# Designing a minibinder against a spider peptidase A2 domain-containing protein

The starting design is a 75-residue minibinder that lays its second helix across a largely helical, acidic face of the target, a peptidase A2 domain-containing protein from Trichonephila inaurata madagascariensis. All structures and binding effects here are computed, not measured.

Target sequence (possibly a single domain): MAFLLSKKKKDLIELAEELGLIVEAGFTKPKLKDLIVKSPNYVEEDVKVMFDSIVKDRISTEEKAEKLRREEREYKLEKLRKQAEKNTNTMNNSENVQTPKLIHETFHV

Starting design: PSLLRLRRRGEGYDPLNDPNFQNRLRMIRELIRRRREKRKARRVLQYLRMRYYRYITPDVRRILRELDEGIREMN

A model of the two together, with the target as the first chain:
Amino acid sequence: MAFLLSKKKKDLIELAEELGLIVEAGFTKPKLKDLIVKSPNYVEEDVKVMFDSIVKDRISTEEKAEKLRREEREYKLEKLRKQAEKNTNTMNNSENVQTPKLIHETFHV
Amino acid sequence: PSLLRLRRRGEGYDPLNDPNFQNRLRMIRELIRRRREKRKARRVLQYLRMRYYRYITPDVRRILRELDEGIREMN
């Protein structure tokens, strides 16, 4: 029962729905917990396993979404970097003075 | 705890006569027909196996296997 206390309301909603309970808009977390505990044939051990799976799947989905978002940002930045590199190389070729210029521009130490 | 409660309801308890069990089967069948929410369907099926495993008759086992096959074919 303590396992129902802490987490996101959406996880409790999902659990209640998978238990076949009717969830109404506006139910609070305490109301959802009470609904679940009083459900027909409630068995704490079995409900806990189901709830842990719901939470695990949500966290996994959130991690995949974050990874995809990160990869999309990295792709976008890599594309911009390659465009900037191409523009810089074009300017450097036009100047015809390449070999010592990097040292002069960046100073030593 | 709930196993004792189920035994006291009758010596010949059969999940197929339990409306809560039947409602869960209906839920899984609906999810399979929609071909959406495969993880949800799998969770509900696993819940049924864990909750009722000591009362599984050959008929119940066949039904749960058929549902498992249907879930595997979801996207």

Binder R39, K40 and R43 face the target's acidic E14, E17, E18 and D57. Further along, binder Y47 rests against target L19, D46 and M50, while binder M50 and R51 reach toward target V49 and N41. From the first helix, binder R24 and M27 meet target L19 and E18.

## Candidate 1: S2→P/Y53→R

Binder S2 and Y53 lie in loops, without lasting target contacts. Does this variant show enhanced affinity over the starting design?

Result: Yes, predicted affinity is enhanced, and both mutations carry forward. P2 stays out of contact, while R53 forms a salt bridge with target D46. That charge pairing is a plausible cause, though this candidate cannot separate the mutations.

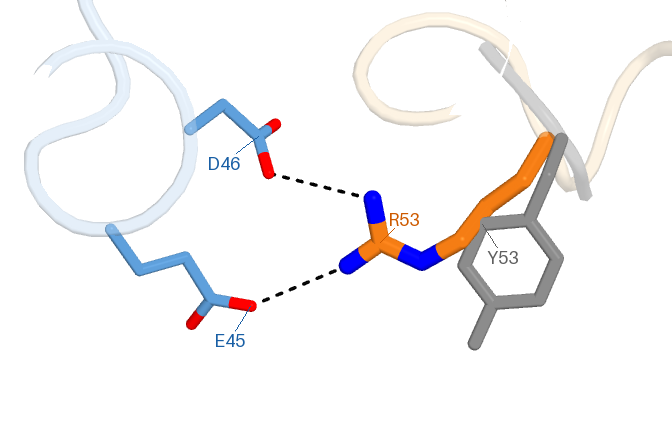
Y53→R beside target E45 and D46, with the old side chain gray, the new one orange and target residues blue. Here and below, any dashes link polar atoms that lie close in one sampled model; some don't hold up in repeat predictions, and the text doesn't count them.

## Candidate 2: R53→Q

Binder R53 now pairs with target D46. Is neutral glutamine likely to strengthen binding?

Result: No, it is predicted to weaken it greatly. The salt bridge disappears, and binder E37 comes near the like-charged target E14. Positive charge at 53 appears to matter, so arginine stays.

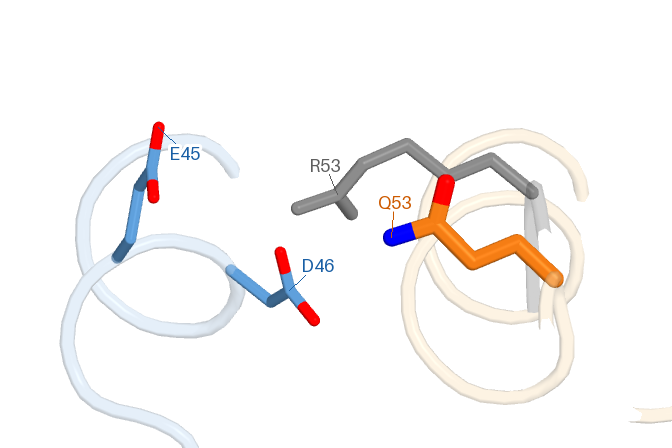
R53→Q near target E45 and D46.

## Candidate 3: V44→I

Binder V44, in the second helix, leans against target E18. Would I regret ordering V44→I, binding-wise?

Result: No, predicted binding improves, and I44 joins the running best. It touches the same glutamate, while binder M27 loses its contact there. The extra carbon may fit more snugly, but the contacts alone do not explain the gain.

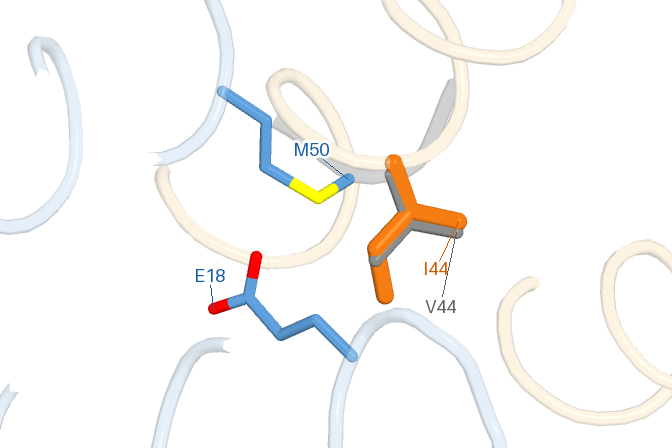
V44→I beside target E18 and M50.

## Candidate 4: R9→Y

Binder R9 sits in a loop with no persistent target partner. Does R9→Y show enhanced affinity over the running best?

Result: No, predicted affinity is comparable, and R9 stays. The tyrosine only grazes target N41, probably too lightly to matter.

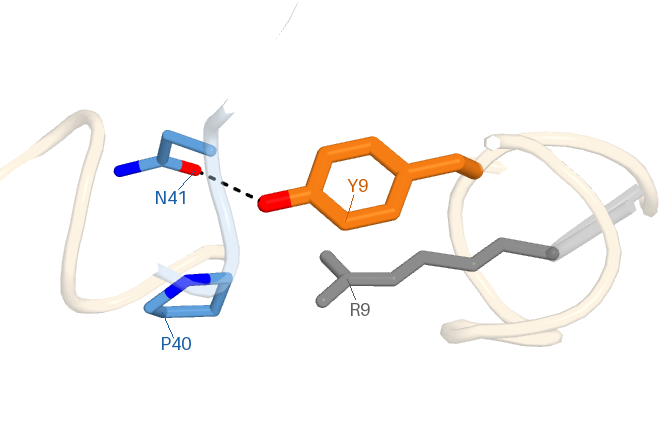
R9→Y near target P40 and N41.

## Candidate 5: L6→F/R43→Y

Binder L6 is a loop residue without stable target contacts. R43, in the second helix, forms salt bridges with target E14, E18 and D57 and lies against target M50, S53 and I54. Is this pair likely to strengthen binding?

Result: No, predicted binding is far weaker, with no reliable bound arrangement. Tyrosine cannot replace arginine's charge, making 43 the likelier culprit, though L6→F is not tested alone.

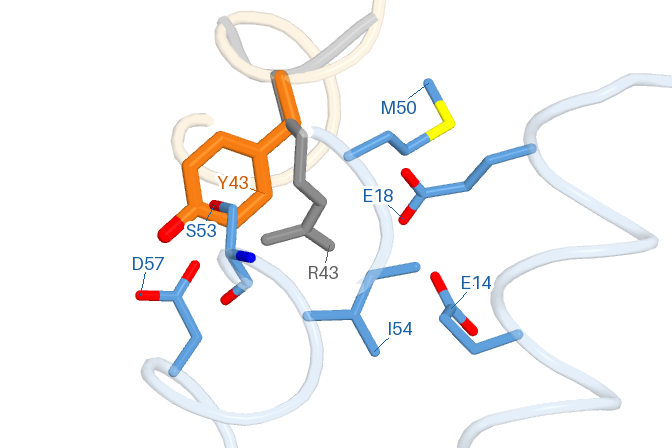
R43→Y laid onto the earlier design's pose, among target E14, E18, M50, S53, I54 and D57.

## Candidate 6: R24→Q

Binder R24, in the first helix, hydrogen-bonds to the backbone of target E18 and L19 and touches L19. Would I regret ordering R24→Q?

Result: No, predicted binding improves, and Q24 carries forward. It keeps the E18 hydrogen bond and the L19 packing. Nearby, binder D18 gains a hydrogen bond to target N41, binder N20 meets target P40, and binder N23 hydrogen-bonds to the backbone of target G20. The shorter side chain may let this region settle closer.

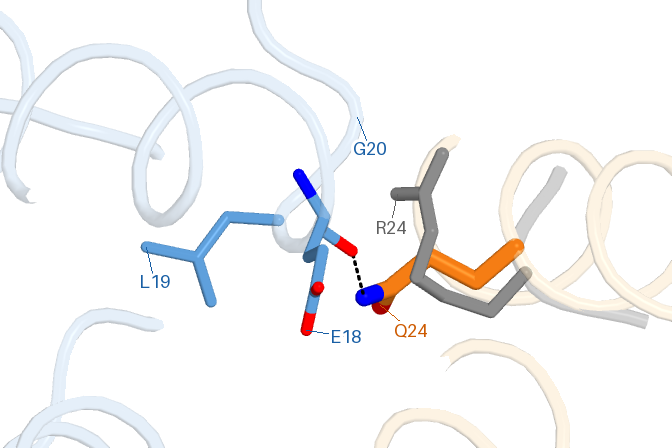
R24→Q beside target E18, L19 and G20.

## Candidate 7: K40→M

In the running best, second-helix K40 forms a salt bridge with target E14 and rests against target E18. Does K40→M show enhanced affinity?

Result: No, predicted affinity is sharply diminished, and the binder cannot be placed with confidence. Methionine offers similar length without charge, suggesting that this acidic patch needs the positive tip.

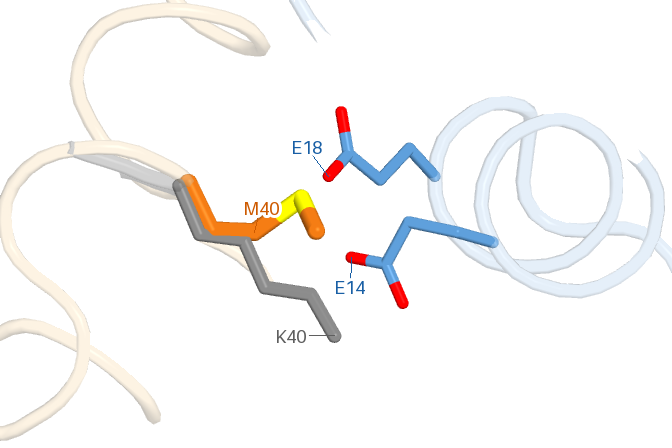
K40→M laid onto the earlier design's pose, near target E14 and E18.

## Candidate 8: Y47→V

Binder Y47 reaches from the second helix to target L19, D46, V47 and M50. Is valine likely to strengthen binding?

Result: No, it is expected to weaken it severely. Of those partners, only target M50 remains. Binder R51 shifts its backbone hydrogen bond from target N41 to L19, and binder D18 releases N41. Valine is probably too small to fill this largely hydrophobic patch.

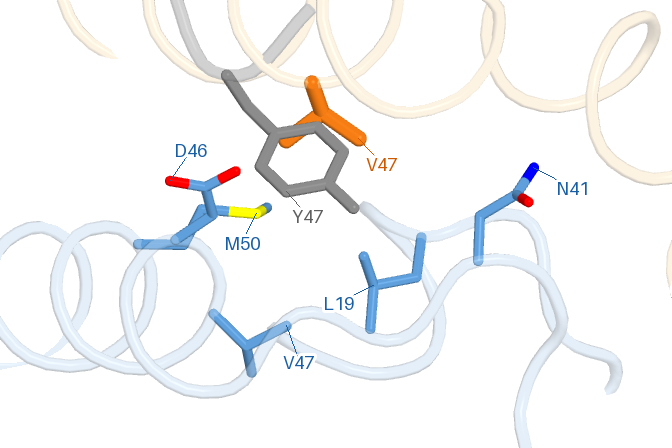
Y47→V among target L19, N41, D46, V47 and M50.

## Candidate 9: R53→M

Binder R53 supplies the loop's salt bridge to target D46. Would I regret ordering R53→M?

Result: Probably, as predicted binding gets worse. Methionine finds no lasting partner, and binder D18 and N20 lose target N41 and P40. Both neutral replacements point to a need for charge, though the contacts do not explain why methionine costs less than glutamine.

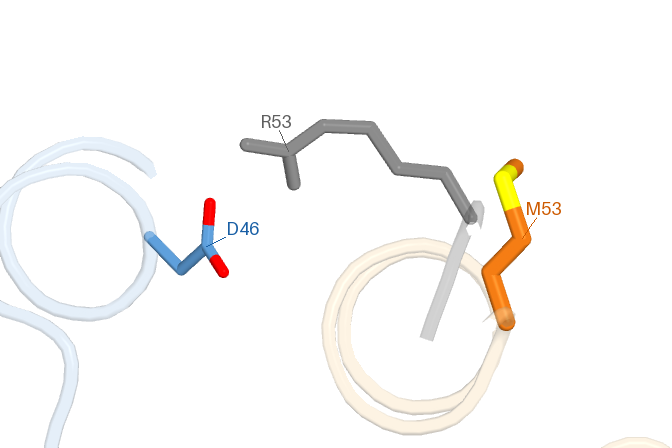
R53→M near target D46.

## Candidate 10: D18→N

Binder D18 hydrogen-bonds from a loop to target N41. Does D18→N show enhanced affinity over the running best?

Result: No, predicted affinity is comparable, so D18 stays. Asparagine keeps the hydrogen bond while nearby contacts reshuffle, suggesting that negative charge is unnecessary here.

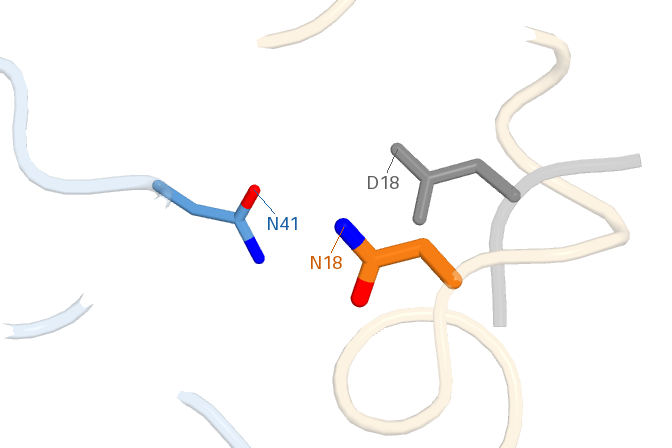
D18→N beside target N41.

## Candidate 11: I44→K/Y47→S

In the second helix, binder I44 touches target E18, and Y47 covers target L19, D46, V47 and M50. Is this pair likely to strengthen binding?

Result: No, predicted binding falls steeply, and no dependable complex emerges. Losing the ring could be enough, given the valine result, so the effect of K44 remains unknown.

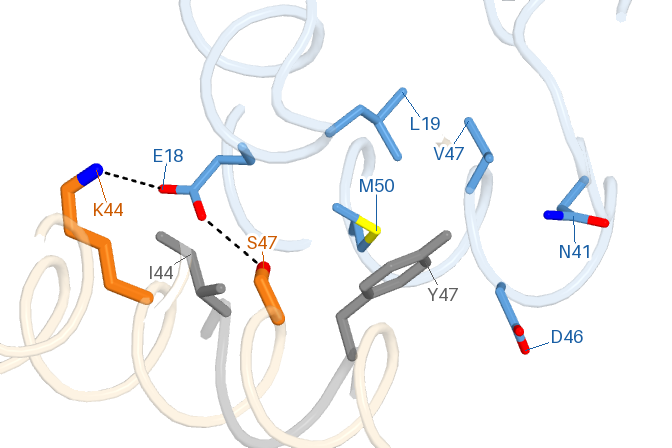
I44→K/Y47→S with target E18, L19, N41, D46, V47 and M50.

## Candidate 12: R43→I/Y52→F

Binder R43 now pairs with target E18 and D57 and lies against target M50, S53 and I54. Y52, later in the same helix, hydrogen-bonds to target N41. Would I regret ordering this pair?

Result: Probably, as predicted binding gets much worse and the binder's placement becomes uncertain. Isoleucine removes a charge and phenylalanine a hydroxyl. Losing the salt bridges seems the greater cost, but neither mutation is isolated.

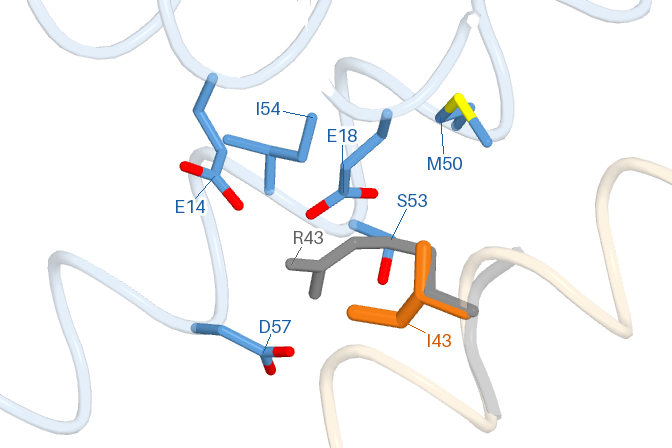
R43→I laid onto the earlier design's pose, among target E14, E18, M50, S53, I54 and D57.

## Candidate 13: Y47→W

Binder Y47 fills the space beside target L19, D46, V47 and M50. Does tryptophan show enhanced affinity over the running best?

Result: No, predicted affinity is comparable, and tyrosine stays. W47 keeps those partners and reaches target N41, but binder D18 and Y52 lose their hydrogen bonds to N41. Either ring seems to fill the site, with gains and losses perhaps cancelling.

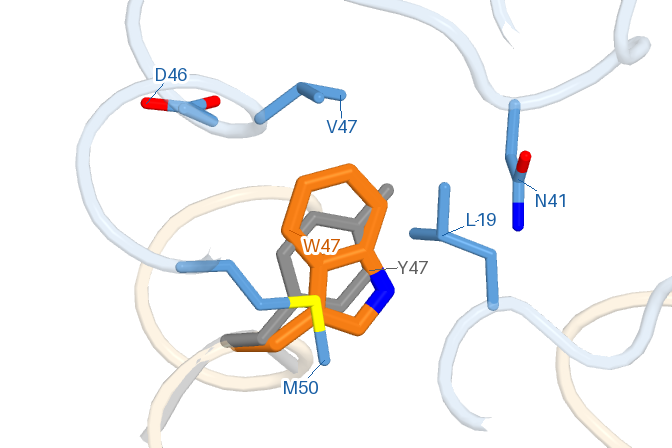
Y47→W among target L19, N41, D46, V47 and M50.

## Candidate 14: Q24→W

Binder Q24 hydrogen-bonds to the backbone of target E18 and touches target L19. Is tryptophan likely to strengthen binding?

Result: No, it is predicted to weaken it greatly, leaving no trustworthy bound structure. Arginine and glutamine both reach the backbone with flexible, polar side chains, whereas a bulky, rigid ring may not fit.

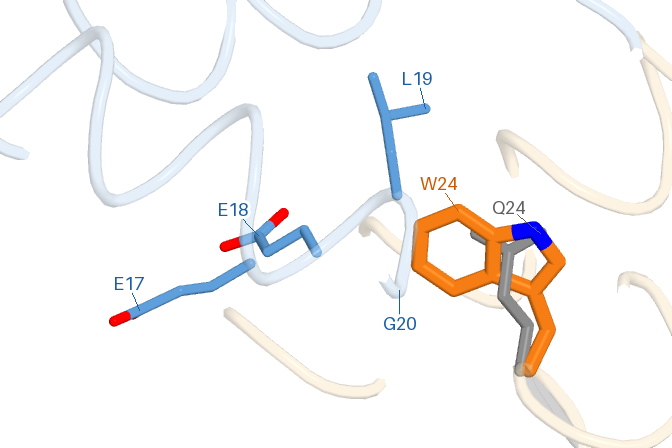
Q24→W laid onto the earlier design's pose, near target E17, E18, L19 and G20.

## Candidate 15: Y47→A

Binder Y47 sets its ring against target L19, D46, V47 and M50. Would I regret ordering Y47→A?

Result: Probably, as predicted binding gets far worse. Like valine, alanine retains only target M50, and binder D18 and R51 lose their hydrogen bonds to target N41. The ring apparently both fills the site and positions surrounding contacts.

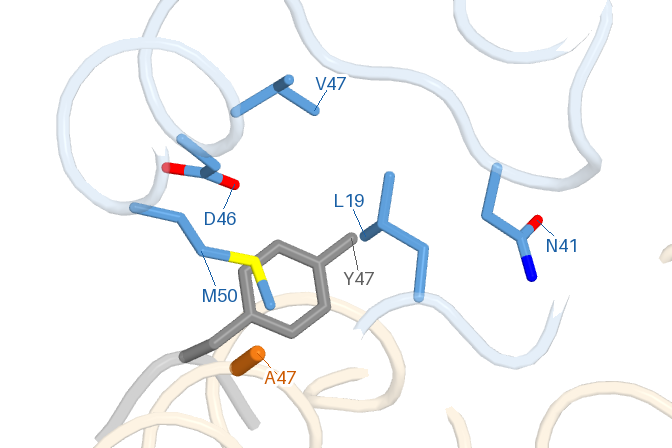
Y47→A among target L19, N41, D46, V47 and M50.

## Candidate 16: N23→Q

Binder N23, in the first helix, hydrogen-bonds to the backbone of target G20. Does N23→Q show enhanced affinity over the running best?

Result: No, predicted affinity is comparable, and N23 stays. Glutamine touches G20 without the hydrogen bond, suggesting that this bond is dispensable.

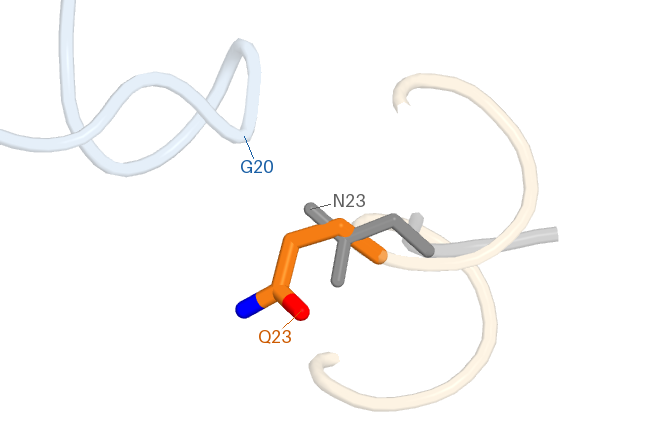
N23→Q beside target G20.

## Candidate 17: D18→S/K40→G

Binder D18 hydrogen-bonds to target N41, while binder K40 pairs with target E14 and touches target E18. Is this pair likely to strengthen binding?

Result: No, predicted binding is far weaker, with no convincing bound arrangement. Glycine removes the charge and may loosen the helix. That fits the K40→M result, although D18→S could contribute too.

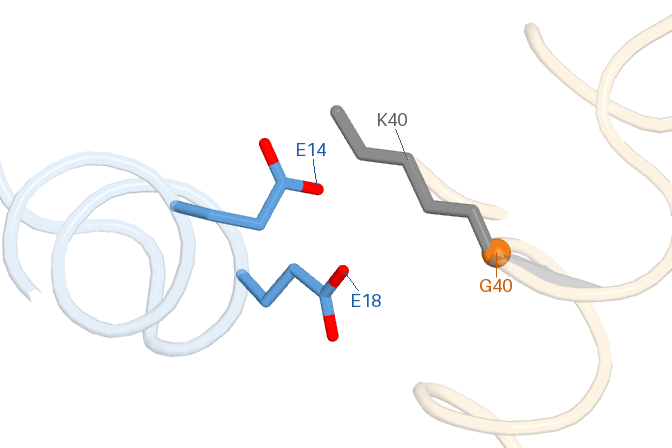
K40→G laid onto the earlier design's pose, near target E14 and E18.

## What this target wants

The overall best is candidate 6, carrying S2→P/R24→Q/V44→I/Y53→R. It is predicted to bind far better than the starting design, with a confidently modelled interface.

Final design: PPLLRLRRRGEGYDPLNDPNFQNQLRMIRELIRRRREKRKARRILQYLRMRYRRYITPDVRRILRELDEGIREMN

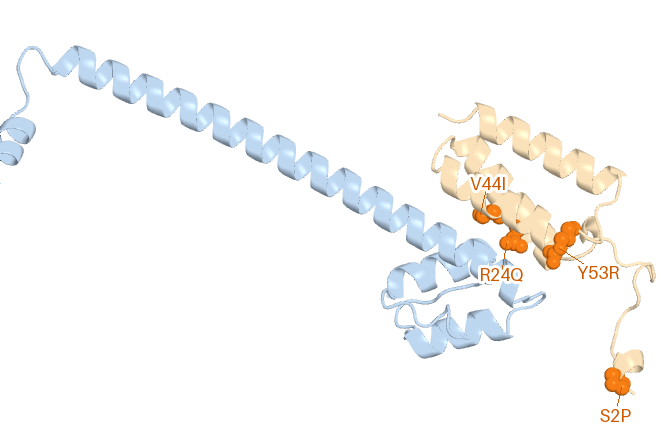
The final complex, with the target pale blue, the binder pale orange and side chains that differ from the start as orange spheres.

The predictions favor positive charges facing the target's acids: binder K40 at target E14, binder R43 at target E18 and D57, and binder R53 at target D46. The evidence for R43 is less direct, since it changes only alongside other mutations.

They also favor a large aromatic, tyrosine or tryptophan, at binder 47, covering target L19, D46, V47 and M50. Isoleucine is preferred to valine at binder 44, and glutamine to arginine at binder 24, both beside target E18. The substitutions R9→Y, D18→N and N23→Q make little predicted difference.

On these predictions, avoid neutralizing binder positions 40, 43 or 53, shrinking 47, or placing a bulky ring at 24.